# Minibinder variants against a bacterial tetratricopeptide repeat protein

The target was a bacterial tetratricopeptide repeat protein.

Target sequence: MSLKKIPDYNLKQKILYVDHSTAETLQNYGDLFYAEGNYSDALDFYQKAKFTEGLQKIKNIALETGDTMLFQRVAKALSWEPASADWENLARTALNLKKYLFARHALEKTRNEELLNSLKQIMQAEEHEKIS

Starting binder sequence: MSPEEQHNKSKSLYEEAIKLQSPNLYKIDDAYQEVKEQLKKIFQTNDPKEKKKLSKKVDKLIKKMKKLLAQ

A model of the two together, with the target as the first chain:
Amino acid sequence: MSLKKIPDYNLKQKILYVDHSTAETLQNYGDLFYAEGNYSDALDFYQKAKFTEGLQKIKNIALETGDTMLFQRVAKALSWEPASADWENLARTALNLKKYLFARHALEKTRNEELLNSLKQIMQAEEHEKIS
Amino acid sequence: MSPEEQHNKSKSLYEEAIKLQSPNLYKIDDAYQEVKEQLKKIFQTNDPKEKKKLSKKVDKLIKKMKKLLAQ
């Protein structure tokens, strides 16, 4: 039987940080948050549960949405150090989705000055288009 | 503010910083992560004096986030 209900803030904090919750309970709550699109809270539950399969799903979400902050958090949860190519791919996705701060953040992890300069030019062009 | 109110306020400021593409997003994120850590400690402690000390620290962090967002 599923838990059926997203916990409120107080219950969430109790389950994560006070109770000795089982891995199964943590995964089930993580699944509820994942289904709602709340990947940040889902990550907290999956990480505590050591549920690698759930963390991998959140990594894929971060890559698909160009979300550099979620990507950093899930990489830490997986104890995975992304390669320069991973950061570059994340940056290109973020740029295509016009998430320019996330793209810049990912590029700073790579130290790829040519791509960073290209991003600056693209962001400036997009600003002029919106303003005009 | 209660821990829940502090959580909701700090999350709202963080989400607004992302939406507005705030030039201080990194600093706001650092403060937000510290808010989350302090709120976790509040739930883990039974000492009322320690809870009050931590809550005051969270209030200061939220004020910092507001200031950074306004710049």

All structures and binding outcomes here were computed, and none was checked by experiment.

## Trial 1: H7N

H7, in the binder's first helix, rested against target Y9. With H7N, the target was predicted to be held about as tightly as by the starting design. Asparagine still touched Y9, which suggested that this contact did not need the histidine ring. The mutation was not kept.

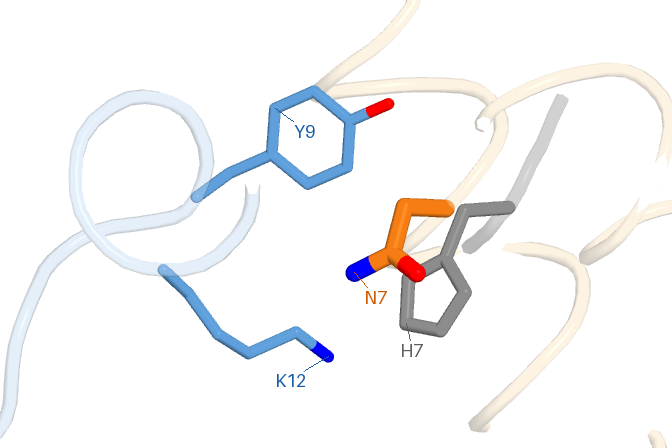
H7N near target Y9 and K12, with the old side chain in gray, the new one in orange and target residues in blue. Only one of the repeated predictions is pictured each time, with dashes for its possible hydrogen bonds; the text goes by what most predictions agree on, which may be fewer bonds.

## Trial 2: L25R

L25, in the binder's second helix, lay against target M69. Modeling suggested that L25R cost the binder much of its affinity, and it was dropped. The variant could not be placed reliably on the target, so its contacts were unknown. A long, charged side chain probably suited this nonpolar patch poorly.

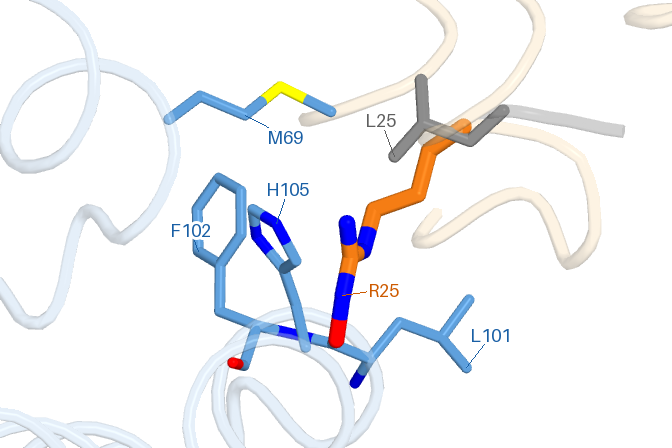
L25R with target M69, L101, F102 and H105.

## Trial 3: L25V

L25V shortened the same leucine beside target M69. This binder was a comparable hit to the starting design in the predictions. Valine still reached M69, and binder H7 gained a hydrogen bond to target K12. Nonpolar character seemed to matter more at position 25 than exact size. Leucine stayed.

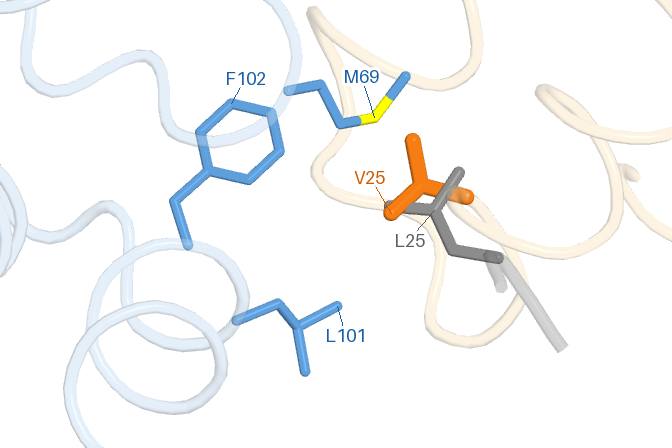
L25V with target M69, L101 and F102.

## Trial 4: F43L

Binder F43, in the second helix, touched target Y9, N10 and Q13. F43L was flagged as probably indistinguishable from the starting design in predicted binding. Leucine kept Q13 but exchanged Y9 and N10 for target Y17 and V18, and the new contacts may have offset those lost. The mutation was not adopted.

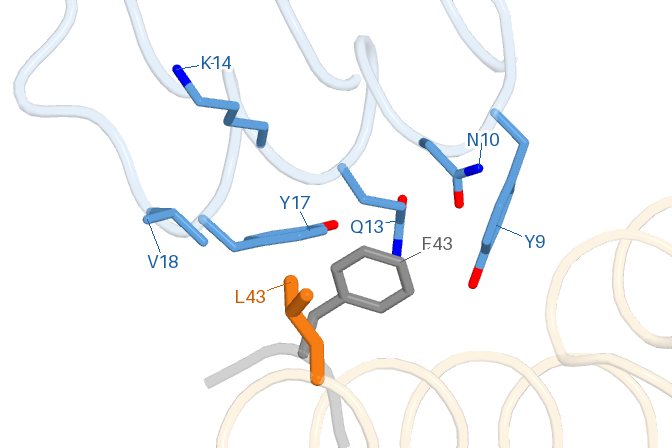
F43L among target Y9, N10, Q13, K14, Y17 and V18.

## Trial 5: P3A

P3, near the start of the binder's first helix, only grazed target Y9. With P3A, the binder was expected to bind about as strongly as before. Alanine also just brushed Y9, so the position probably contributed little to the interface. The starting design remained the best design so far.

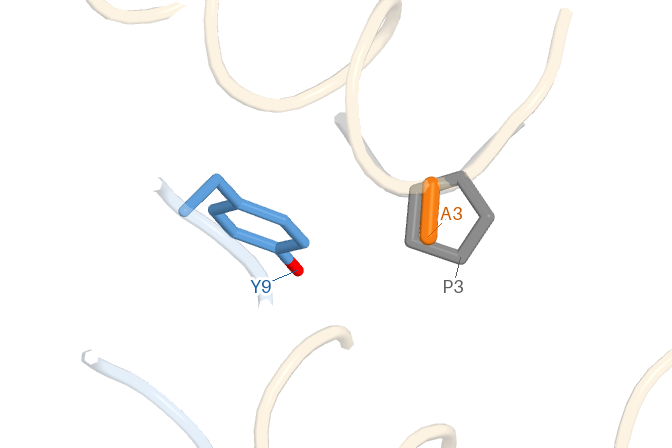
P3A beside target Y9.

## Trial 6: D29Y

Binder D29, in the second helix, sat against target M69. With D29Y, the target was predicted to be held far more tightly. Tyrosine kept the M69 contact, although binder Q21 lost its hydrogen bond to the backbone of target L101. An aromatic ring was probably a better partner for methionine than a carboxylate, which is costly to remove from water. D29Y was carried forward.

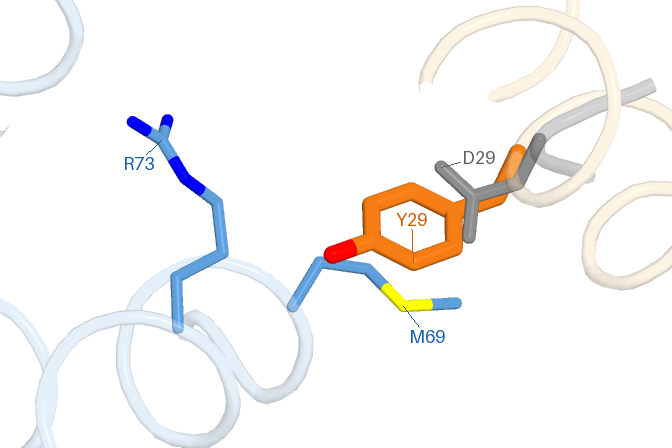
D29Y with target M69 and R73.

## Trial 7: Q44I

Binder Q44, in the second helix, leaned on target Y17. Modeling suggested that, upon Q44I, the binder lost affinity relative to the best design so far. Isoleucine still met Y17, while binder I18 lost contact with target F102. That distant loss may have contributed, but the local contacts offered no explanation. Glutamine stayed.

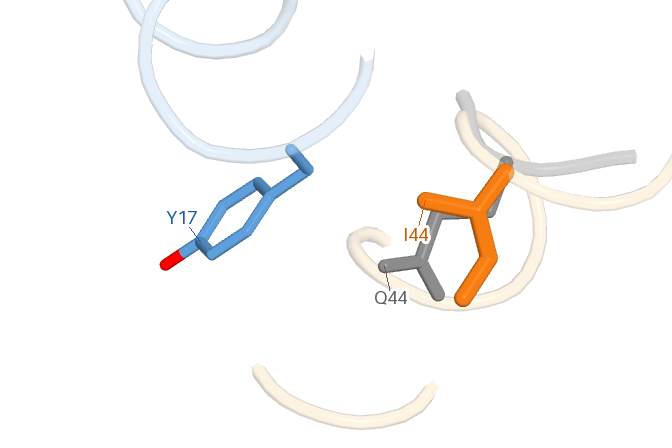
Q44I beside target Y17.

## Trial 8: Q33D

Binder Q33, in the second helix, had no lasting contact with the target. The binder with Q33D was a weaker predicted hit than the best design so far and was set aside. Aspartate found no steady partner either, while binder Y29 gained a contact with target R73. The contacts did not explain the decline, though aspartate's low helix propensity might have played a part.

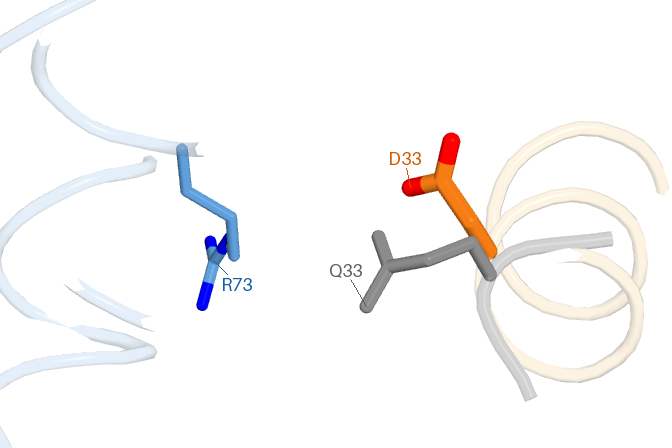
Q33D near target R73.

## Trial 9: F43L

F43L was tried again, now alongside D29Y, replacing the binder ring that touched target Y9, N10 and Q13. The predictions flagged it as probably looser than the best design so far. Leucine again settled on target Q13, Y17 and V18. This time binder Y26 lost its hydrogen bond to the backbone of target L101, and binder Q44 parted from target Y17. Tolerance for leucine apparently depended on the rest of the binder, and F43 was retained.

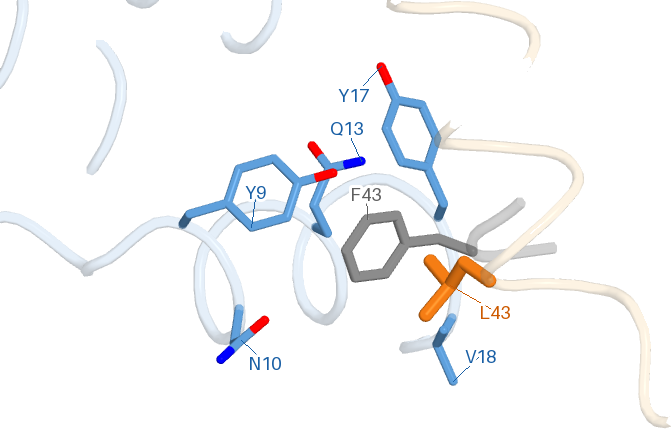
F43L among target Y9, N10, Q13, Y17 and V18.

## Trial 10: K40L

Binder K40, in the second helix, lay against target Y17. With K40L, the binder was expected to bind less strongly, and the mutation was dropped. Leucine kept the Y17 contact, but much else shifted. Binder K11 formed a salt bridge with target D41, and binder Q21 gained contact with target K99 and a hydrogen bond to the L101 backbone. Meanwhile binder L25 and Y26 lost their contact and backbone hydrogen bond, respectively, with target L101, and binder F43 left target Y9. These losses may have outweighed the gains.

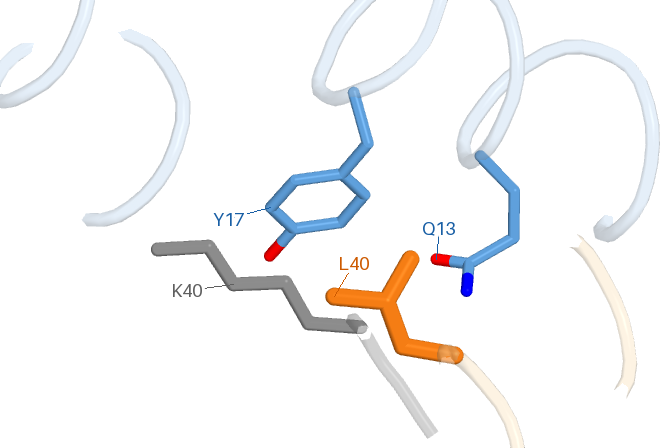
K40L with target Q13 and Y17.

## Trial 11: E4I

Binder E4, in the first helix, touched target Y9. With E4I, the target was predicted to be held more weakly. Isoleucine touched Y9 too, so the contacts left the result unexplained. Glutamate may have been better suited to the beginning of a helix, where negative charge is often stabilizing. E4 stayed.

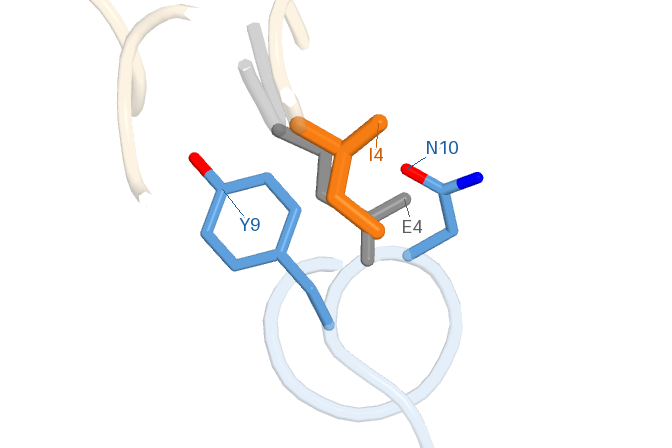
E4I with target Y9 and N10.

## Trial 12: Y26E

Binder Y26, in the second helix, lay against target M69 and H105 and hydrogen-bonded to the backbone of L101 and H105. Modeling suggested that, upon Y26E, the binder roughly retained its affinity. Glutamate still touched M69 and H105, but lacked those hydrogen bonds and brought its negative charge near target E108. Gains elsewhere may have compensated: binder Y29 met target R73, and binder K36 formed a salt bridge with target D44. Y26E was not kept.

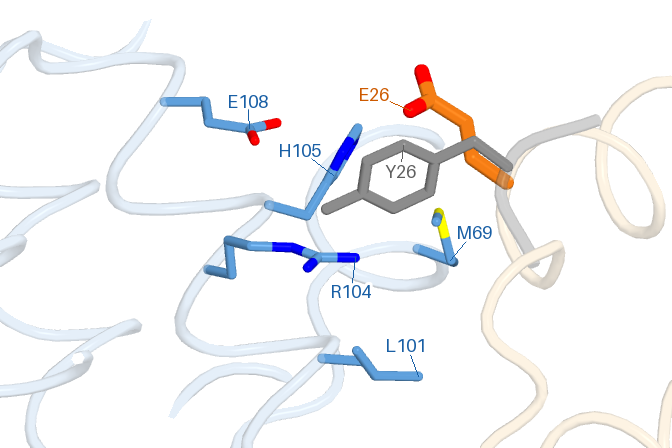
Y26E with target M69, L101, R104, H105 and E108.

## Trial 13: Y26I

Y26I replaced the same tyrosine, which touched target M69 and H105 and bonded to the target backbone. This binder was a far stronger predicted hit than the best design so far. Isoleucine met M69 and H105 without the hydrogen bonds, and binder K36 again paired with target D44. Since Y26E had also gained that salt bridge, the likelier advantage was a compact nonpolar side chain that placed no charge near target E108. The best design so far became Y26I/D29Y.

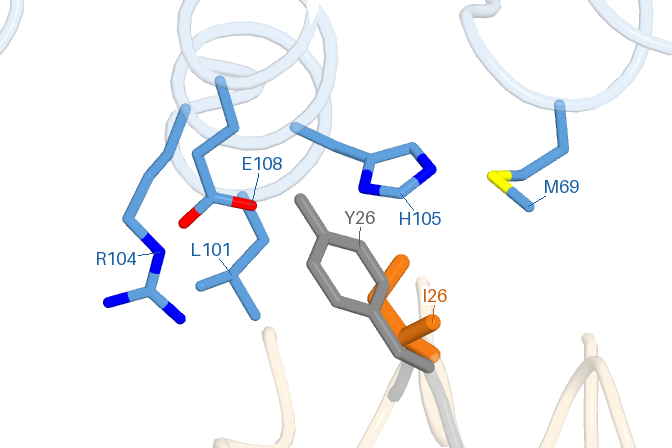
Y26I with target M69, L101, R104, H105 and E108.

## Trial 14: I18A

Binder I18, in the first helix, pressed against target F102. The predictions flagged I18A as probably tighter than the best design so far. Alanine hardly reached F102, but Q21, in the binder's nearby loop, gained contact with target K99 and hydrogen bonds to the backbone of target Y100 and L101. Removing bulk may have let the loop settle closer to the target. I18A was carried forward.

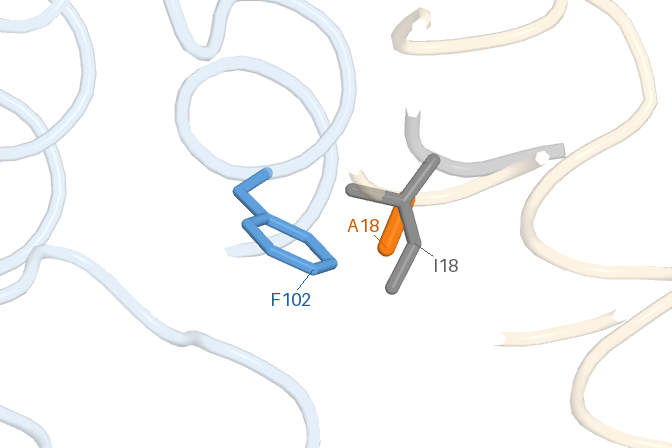
I18A beside target F102.

## Trial 15: K40F

K40F put an aromatic ring in place of the binder lysine that lay against target Y17. So edited, the binder was expected to bind less strongly. Phenylalanine kept Y17, binder A18 closed on target F102, and binder F43 exchanged target Y9 for V18. However, binder Y29 left target R73, the salt bridge from binder K36 to target D44 broke, and binder E4 came near the like-charged target D8. Both nonpolar replacements of K40 had drawn F43 off Y9, suggesting that lysine helped keep this helix seated. K40 stayed.

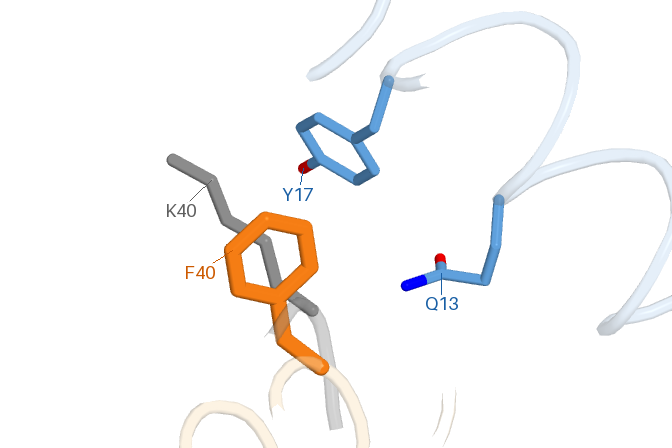
K40F with target Q13 and Y17.

## Trial 16: Q44I

Q44I was tried on I18A/Y26I/D29Y, where the binder's glutamine still rested on target Y17. The target was predicted to be held about equally tightly. Isoleucine only skimmed Y17. Binder P3 gained contact with target Y9 and binder F43 moved from Y9 toward target K14 and V18, while binder Y29 lost target R73. These shifts may have canceled out, and the mutation was not adopted.

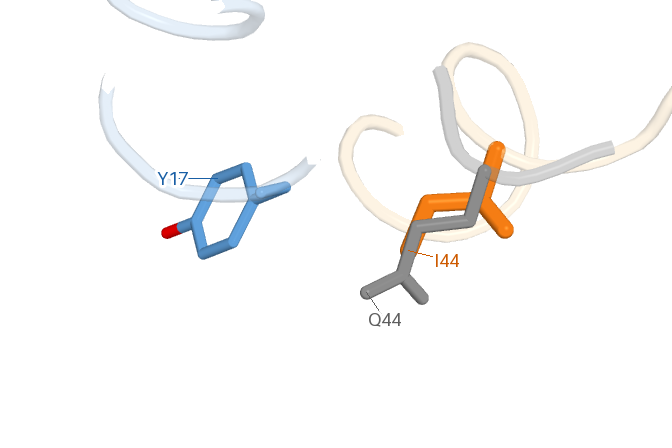
Q44I next to target Y17.

## Trial 17: S10A

Binder S10, in the first helix, had no steady partner on the target. Modeling suggested that, upon S10A, the binder kept about the same affinity. Alanine made no lasting contact either, which probably explained the lack of effect. Serine stayed.

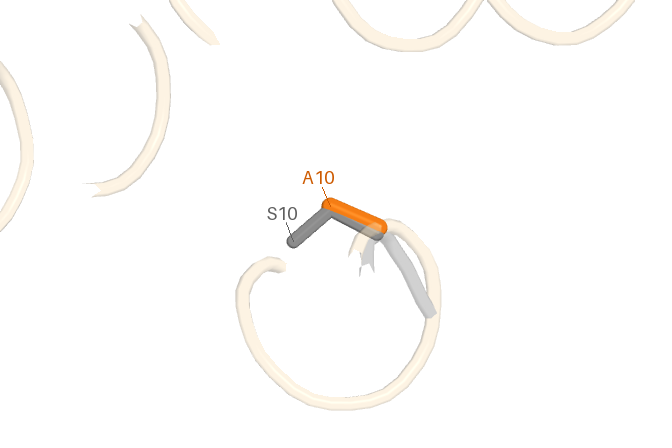
S10A, with no target residue close enough to be drawn.

## The best design overall

The best design was I18A/Y26I/D29Y. Its predicted binding was far better than that of the starting design, and its interface was modeled with confidence.

Final binder sequence: MSPEEQHNKSKSLYEEAAKLQSPNLIKIYDAYQEVKEQLKKIFQTNDPKEKKKLSKKVDKLIKKMKKLLAQ

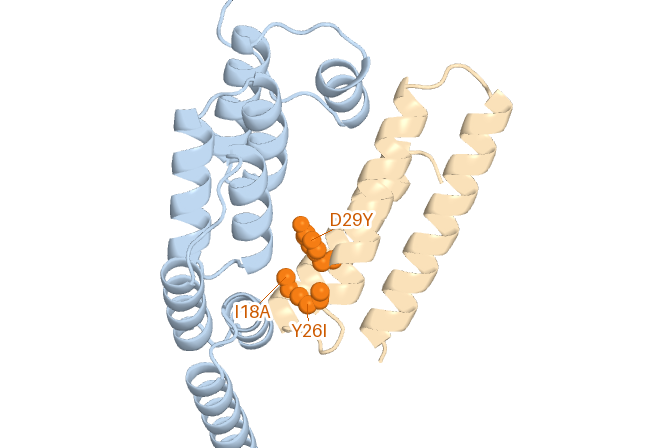
The final complex, with the target in pale blue, the binder in pale orange and the side chains of I18A/Y26I/D29Y as orange spheres.

## What the predictions favored

Above all, the predictions favored nonpolar or aromatic side chains against the patch formed by target M69, L101, F102 and H105. Binder position 25 accepted leucine or valine, position 26 did best with isoleucine, and position 29 strongly preferred tyrosine to aspartate. Beside that patch, alanine was favored over isoleucine at binder position 18, probably because it left room for Q21, which in the final design hydrogen-bonded to the backbone of target Y100, L101 and F102.

Along the rest of the interface, no replacement improved on the starting residues. Binder E4 and H7 lay against target Y9, binder F43 covered target Y9, N10 and Q13, and the long polar side chains of binder K40 and Q44 rested on target Y17. Binder K36 paired with target D44 despite the nearby positive charge of target R73, although it was never varied.

The predictions argued most strongly against arginine at binder position 25, and also against aspartate at 33, isoleucine at 4, and leucine or phenylalanine at 40. F43L and Q44I were neutral in one background and harmful in another. Added hydrophobicity was therefore favored around target M69, but brought no predicted benefit beside target Y9 or Y17.